# Mutating a minibinder against a nuclear transport factor 2 family protein

Our target was a nuclear transport factor 2 family protein from Acetobacteraceae.

Target sequence: MAIDLPPPIAHFIETTNTGDTANFLNCFTADAFLADWGRNYQGKAGIARWNRSDNIGVHAYLVPLEVHMITTGYSVTIKVTGKGFNGVGTMKFQLQDNQIVGLIIE

Starting minibinder: EEFGEFRGNVPVSPEDRERLRREPRRIVVYRPRSGRELGELLVIRIPEGDSFKVLVLFRGEVYEAEARSRYQLFRKAKRLVRREYPDVDLEAR

In silico complex, binder last:
């Protein structure tokens, strides 16, 4: 599926799907935040914890289905597969200087 | 009554019942071998501070649990559902 994604979002998906934890974390700014179903993760250390519990560490595989601009950045409809969670959800990315400064997962 | 890591027979505020009707996340219960859909769970989060409470409507009854992640929610939901449907899986829609 070919979706025209901003580079840091495409990199987020690619590093997740290849299990590349180091480059996954490089997608984010040092003080970035991530919110997942009301759980907040702050900074690269917090996002690394989320990546282990809910993403690369549980072998999530992401397929972008749709993208559109929103006031705060980009909203991406993502199909997620893995052993623990399967389904379609929305990831709202806030970007600055070609990096992710915020990610809200709904 | 407890259902694995869910608590059943939960009193539900009018506001939360409306959220379950209008804005739930839908999780489909299906049999993987056939793809047959057997039912659904309707889920809302209870947003307060560091609360990880979720309410789940399943087969007409509301259950409450703590779920610290989507992964944990699915794991707990599978245990709940498999009491009724032994060989099923779940998919968020």
């Amino acid at each position: 599926m070919a979706i025209d994604l901003p580079p840091p979002i495409a990199h987020f998906i690619e590093t997740t799907n290849t299990g590349d934890t180091a480059n996954f974390l490089n997608c984010f700014t040092a003080d970035a935040f991530l919110a997942d179903w009301g759980r907040n993760y702050q900074g690269k250390a917090g996002i690394a914890r989320w990546n282990r519990s809910d993403n690369i560490g549980v072998h999530a595989y992401l397929v972008p289905l749709e993208v559109h601009m929103i006031t705060t950045g980009y909203s991406v409809t993502i199909k997620v597969t893995g052993k623990g969670f399967n389904g379609v959800g929305t990831m709202k990315f806030q970007l600055q200087d070609n990096q992710i400064v915020g990610l809200i997962i709904e | 009554e407890e259902f694995g890591e869910f608590r059943g027979n939960v009193p539900v505020s009018p506001e939360d019942r409306e959220r379950l009707r209008r804005e739930p996340r839908r999780i489909v219960v299906y049999r993987p071998r056939s793809g047959r859909e057997l039912g659904e769970l309707l889920v809302i989060r209870i947003p307060e501070g560091d609360s990880f409470k979720v309410l789940v409507l399943f087969r007409g009854e509301v259950y409450e649990a703590e779920a610290r992640s989507r992964y944990q929610l699915f794991r707990k939901a599978k245990r709940l559902v498999r009491r009724e449907y032994p060989d099923v899986d779940l998919e968020a829609r």

Every structure and outcome here was computed rather than measured, so the effects are plausible but untested.

## 1. Arg45Ser

We began with Arg45Ser, which was predicted to be tolerated. In the binder's second strand, arginine had rested against target Trp37, and serine instead hydrogen-bonded to that residue's backbone. One contact apparently made up for the other, and the starting design remained our template.

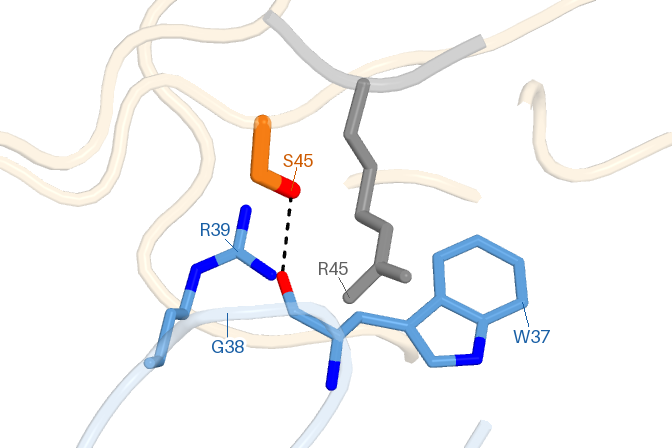
Arg45Ser near target Trp37, Gly38 and Arg39, with the old side chain gray, the new one orange and target residues blue. These views use one predicted model apiece and draw its polar contacts as dashes; the text counts only contacts that most of the models share.

## 2. Leu90Asp

Leu90Asp ranked far lower than the template. This leucine, in the binder's fifth strand, only grazed target Asn86, yet with aspartate the model could not place the binder reliably. So slight a contact hardly explains the loss.

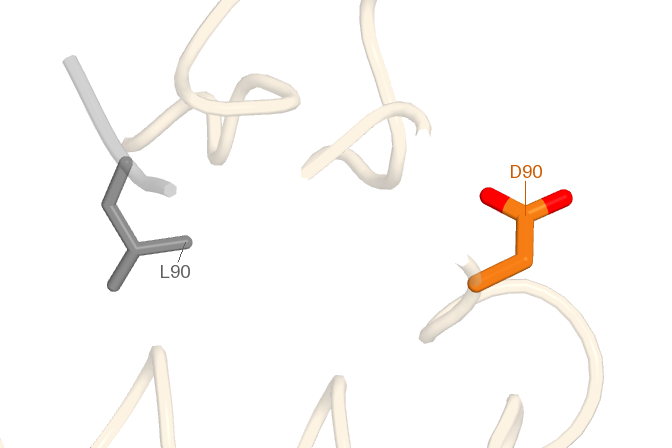
Leu90Asp laid onto the template's pose, with no target residue close enough to draw.

## 3. Leu90Tyr

Leu90Tyr was predicted to be severely damaging too, again leaving the binding geometry uncertain. Since both a small charged group and a large ring fared badly, perhaps leucine supported the binder's own fold. We kept it.

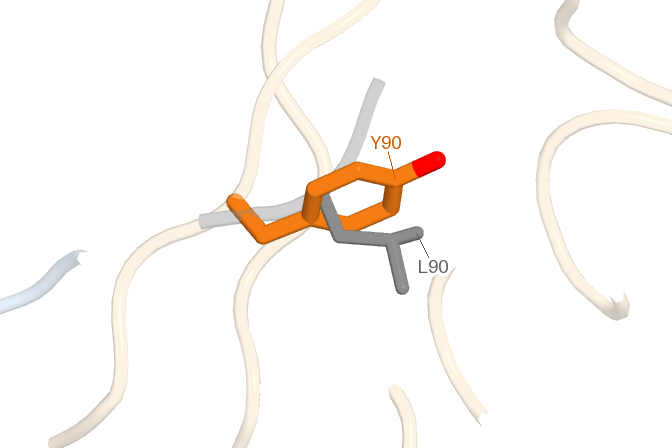
Leu90Tyr, with no target residue near enough to show.

## 4. Phe74Trp

With Phe74Trp, predicted affinity was essentially unchanged. From the binder's second helix, phenylalanine had lain against target Phe85 and Asn86. Tryptophan kept those neighbours, reached Gly84 and hydrogen-bonded to its backbone. The extra contacts brought no clear benefit, so the template stood.

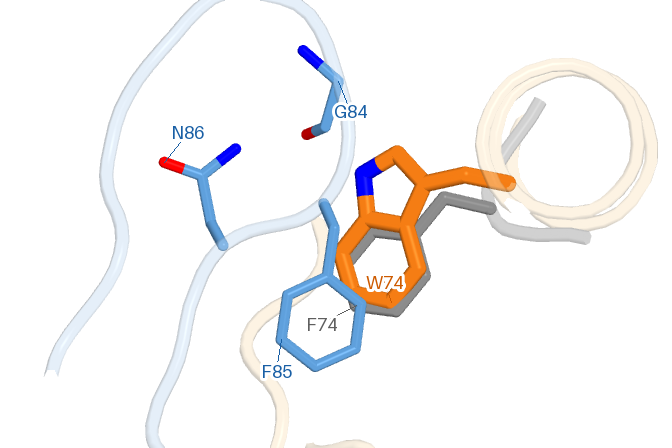
Phe74Trp beside target Gly84, Phe85 and Asn86.

## 5. Arg70Leu

Arg70Leu decreased predicted affinity. Look at what this arginine did from the second helix: it formed a salt bridge with target Asp36 while lying against Trp37 and Phe85. Leucine offered a hydrophobic surface but no charge, and the candidate had no dependable docking arrangement.

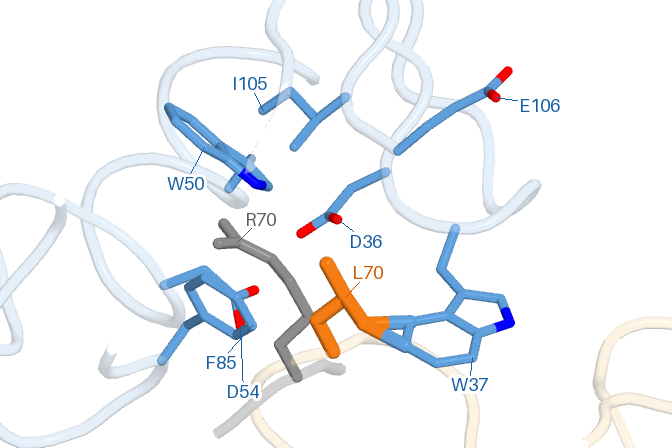
Arg70Leu with target residues including Asp36, Trp37 and Phe85.

## 6. Ser69Lys

Ser69Lys also ranked lower. Serine, in the loop just before that helix, had hydrogen-bonded to target Asp54. You might expect lysine to suit an aspartate, but the model found no convincing complex. A short hydroxyl side chain probably fitted where a long, flexible one did not.

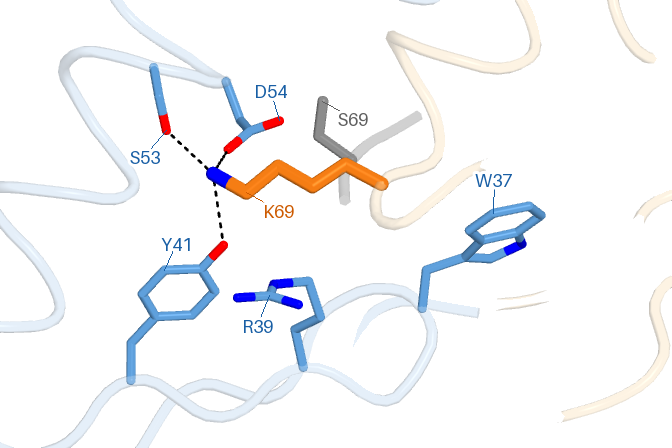
Ser69Lys with target residues including Arg39, Ser53 and Asp54.

## 7. Arg70Ser

Predicted affinity fell sharply with Arg70Ser, and the binder's placement became unreliable. Serine could supply neither the charge for target Asp36 nor the long surface for Trp37 and Phe85. Losing both may explain why it fared worse than leucine.

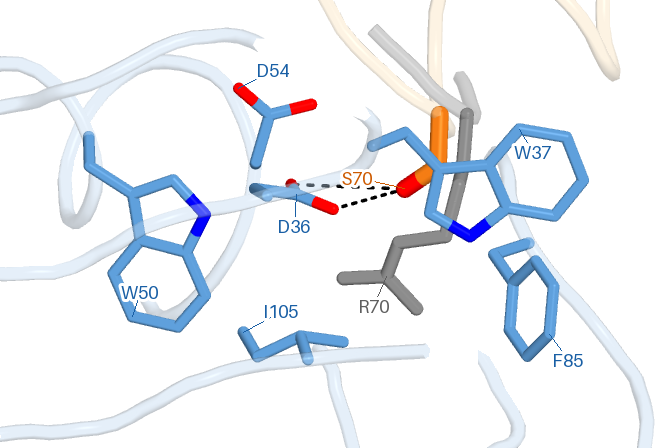
Arg70Ser with target residues including Asp36, Trp37 and Phe85.

## 8. Lys78Val

Lys78Val was predicted to be damaging. The lysine, farther along the second helix, merely brushed target Lys83, and valine gave no well-defined complex. The contacts do not account for this, although valine's branched side chain generally suits helices poorly.

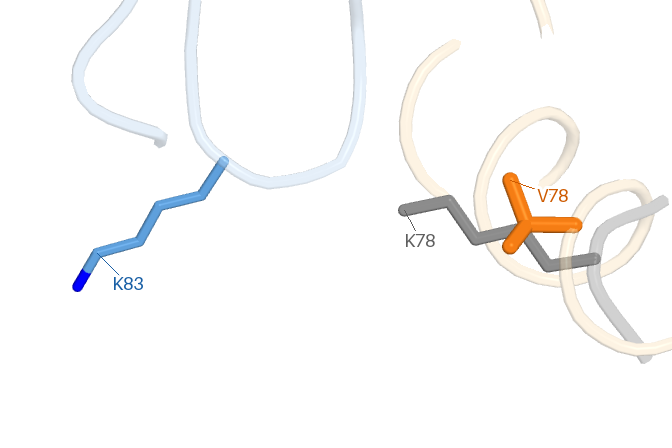
Lys78Val near target Lys83.

## 9. Phe74Ile

Phe74Ile ranked far below the template. Where phenylalanine had met target Phe85 and Asn86, isoleucine left the model unsure how the proteins fitted together. Given that tryptophan had been tolerated, this site seemed to need a flat aromatic face beyond simple hydrophobicity.

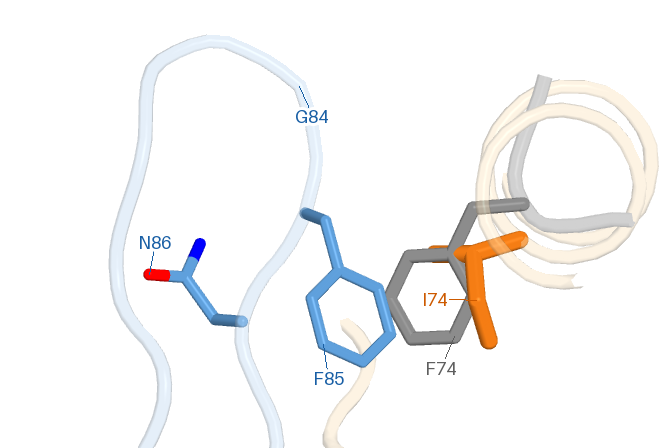
Phe74Ile beside target Gly84, Phe85 and Asn86.

## 10. Arg70Tyr

For Arg70Tyr, the prediction was a large loss, with no trustworthy binding geometry. A ring might seem a good partner for target Trp37 and Phe85, but it could not replace the salt bridge to Asp36. Taken together, the replacements suggested that arginine's charge and shape both mattered, and we retained it.

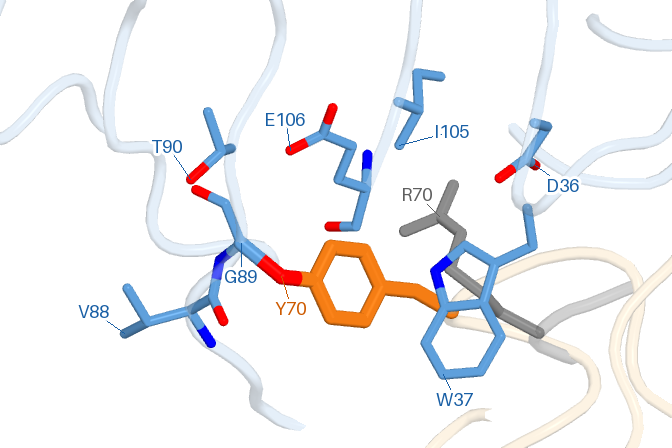
Arg70Tyr with target residues including Asp36, Trp37 and Val88.

## 11. Tyr71Trp

Tyr71Trp ranked about level with the template. Tyrosine, in the second helix, had touched target Val58 and Gly84. Tryptophan spread across Asp54, Val58, Ala60, Val80, Gly82 and Phe85, and hydrogen-bonded to the Asp54 backbone. There was evidently room for a larger ring, but filling it earned nothing, so tyrosine stayed.

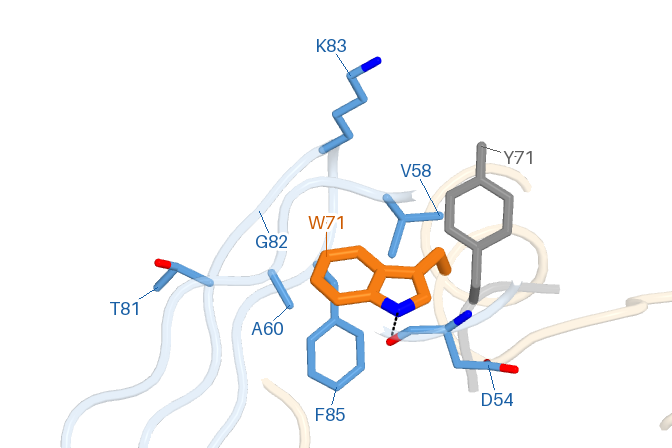
Tyr71Trp with target residues including Asp54, Val58, Ala60 and Phe85.

## 12. Phe52Trp

Phe52Trp was predicted to be tolerated and was not adopted. Either ring, sitting in a binder loop, leaned on target Arg39. Elsewhere, the backbone of binder Arg68 gained a hydrogen bond to Arg39, and binder Ala92 picked up contact with target Trp37 while binder Leu73 lost it. These shifts seemed to balance out.

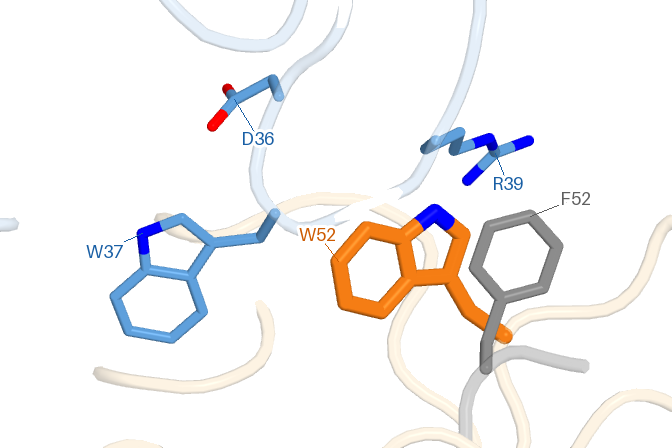
Phe52Trp near target Asp36, Trp37 and Arg39.

## 13. Ala92Leu

Ala92Leu made little difference to the ranking. In the fifth strand, alanine had touched target Phe85 and paired backbone to backbone with Asn86. Leucine preserved this and extended the pairing to Val88. Binder Tyr71 gained contact with target Asp54, while binder Arg25 lost target Trp37. Backbone pairing presumably depended little on side-chain size, and the template was unchanged.

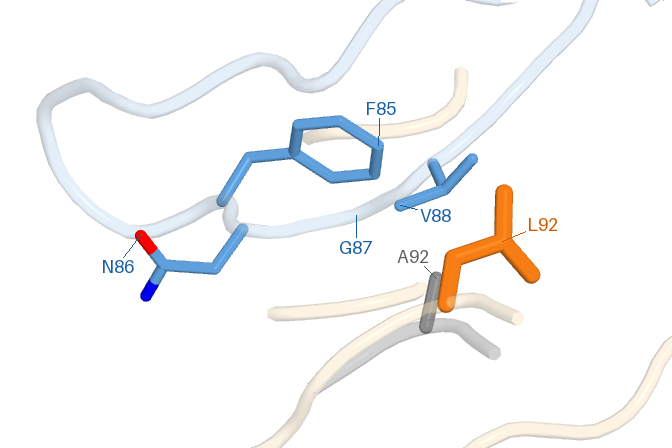
Ala92Leu alongside target Phe85, Asn86, Gly87 and Val88.

## 14. Phe52Asp

Phe52Asp increased predicted affinity and became the new template. The loop's ring contact with target Arg39 gave way to a salt bridge. Binder Asp50 and Arg45 also came to lie against Arg39, although Arg45 brought a like charge close. Since a larger ring had changed little, the gain probably came from offering this arginine an opposite charge.

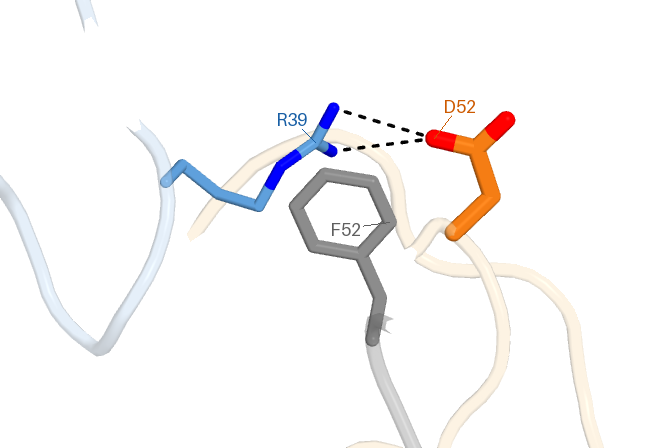
Phe52Asp facing target Arg39.

## 15. Ala67Glu

Ala67Glu, added to that template, was predicted to be strongly advantageous and was carried forward. Curiously, the loop alanine had only skimmed target Arg39, and glutamate made no lasting target contact.

The changes lay nearby. Binder Gly49 gained backbone hydrogen bonds with the backbones of target Gly38 and Asn40. Binder Asp50 lost its packing against Arg39 and its hydrogen bond to the Asn40 backbone, while binder Arg68 lost a backbone hydrogen bond to Arg39 and brought its charge near it. Glutamate may have offset the crowded positive charges and helped the Gly49 loop settle, but the contacts do not establish that.

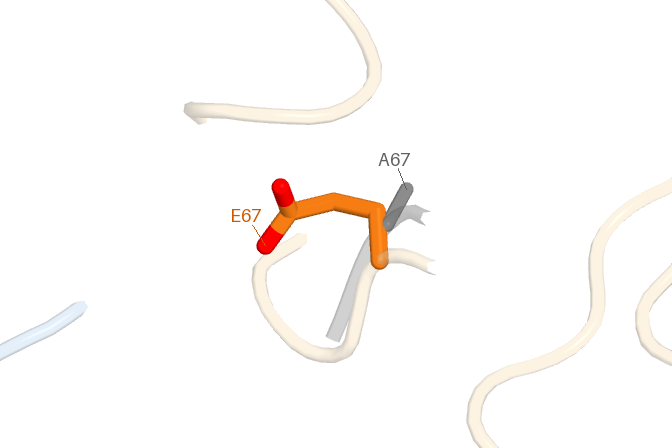
Ala67Glu, with no target residue within drawing distance.

## 16. Phe74Trp

On the template carrying Phe52Asp+Ala67Glu, Phe74Trp ranked lower. Phenylalanine now lay against target Gly84 and Phe85, and tryptophan added Asn86 and the hydrogen bond to the Gly84 backbone. However, binder Arg25 lost contact with target Glu106, and binder Arg75 with Gly84. The ring tolerated earlier may have displaced its neighbours in this adjusted interface, so we kept phenylalanine.

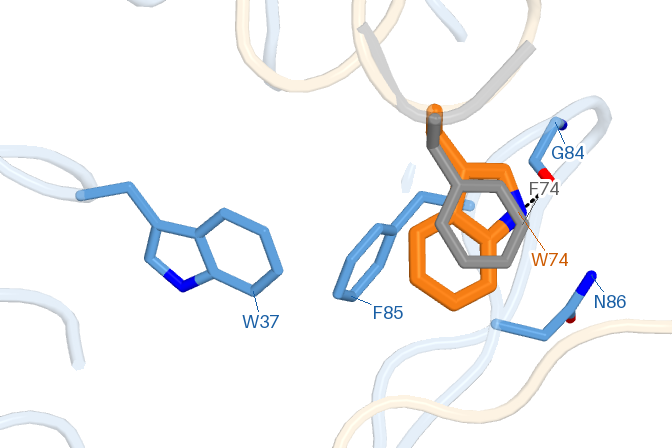
Phe74Trp with target Trp37, Gly84, Phe85 and Asn86.

## 17. Ser51Arg

Ser51Arg caused a large decrease in predicted affinity and was dropped. The loop serine had only lightly touched target Arg39, and arginine found no stable target partner. Binder Gly49 lost its backbone pairing with target Gly38 and Asn40, and binder Tyr71 lost contact with target Asp54. A bulky positive residue near Arg39 plausibly unsettled the loop.

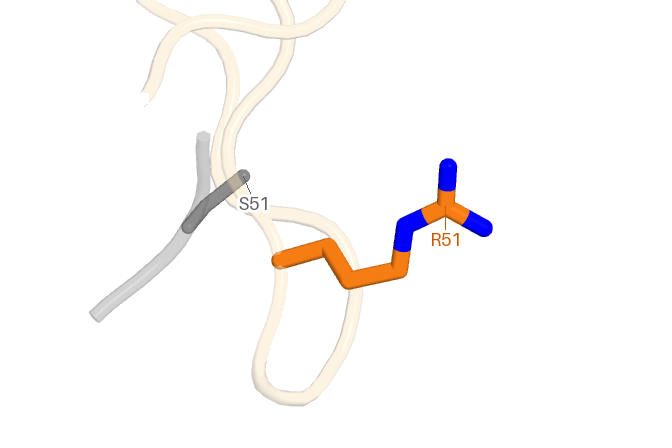
Ser51Arg, with no target residue close enough to appear.

## What this target wants from a binder

The best design was Phe52Asp+Ala67Glu, which ranked far above the start and had a confidently predicted interface.

Final sequence: EEFGEFRGNVPVSPEDRERLRREPRRIVVYRPRSGRELGELLVIRIPEGDSDKVLVLFRGEVYEAEERSRYQLFRKAKRLVRREYPDVDLEAR

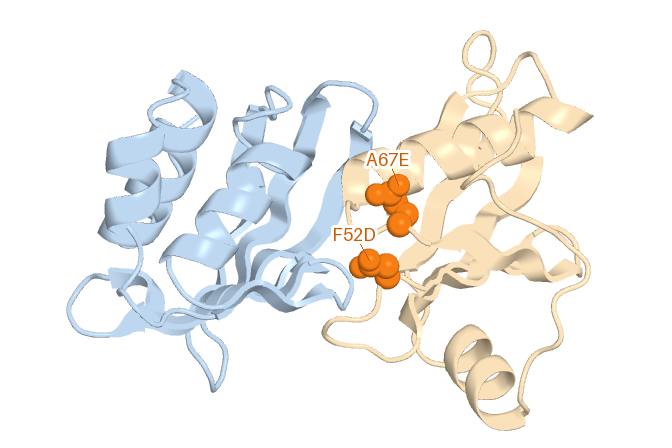
The final complex, with the target pale blue, the binder pale orange and the Phe52Asp+Ala67Glu side chains as orange spheres.

So what did the predictions favor? At the centre, they favored binder Arg70, bridging to target Asp36 and lying against Trp37 and Phe85. Beside it they preferred a small hydrogen-bonding Ser69 for target Asp54, an aromatic residue at binder position 71, and phenylalanine at 74 against target Gly84 and Phe85. Binder Arg25, Ile27 and Leu73 further surrounded target Trp37, though none was mutated.

Around target Arg39, they favored negative charge: binder Asp52 and Asp50 formed salt bridges in the final model, and Glu67 apparently helped indirectly. Backbone pairing flanked the site, from binder Gly49 to target Gly38 and Asn40, and from binder Ala92 to target Asn86 and Val88.

The predictions argued against replacing binder Arg70, putting long positive side chains at 51 or 69, or losing the ring at 74. They also favored keeping Leu90 and Lys78, despite their faint target contacts. Larger side chains at 52, 71, 74 and 92 brought no predicted gain, even when they touched more of the target.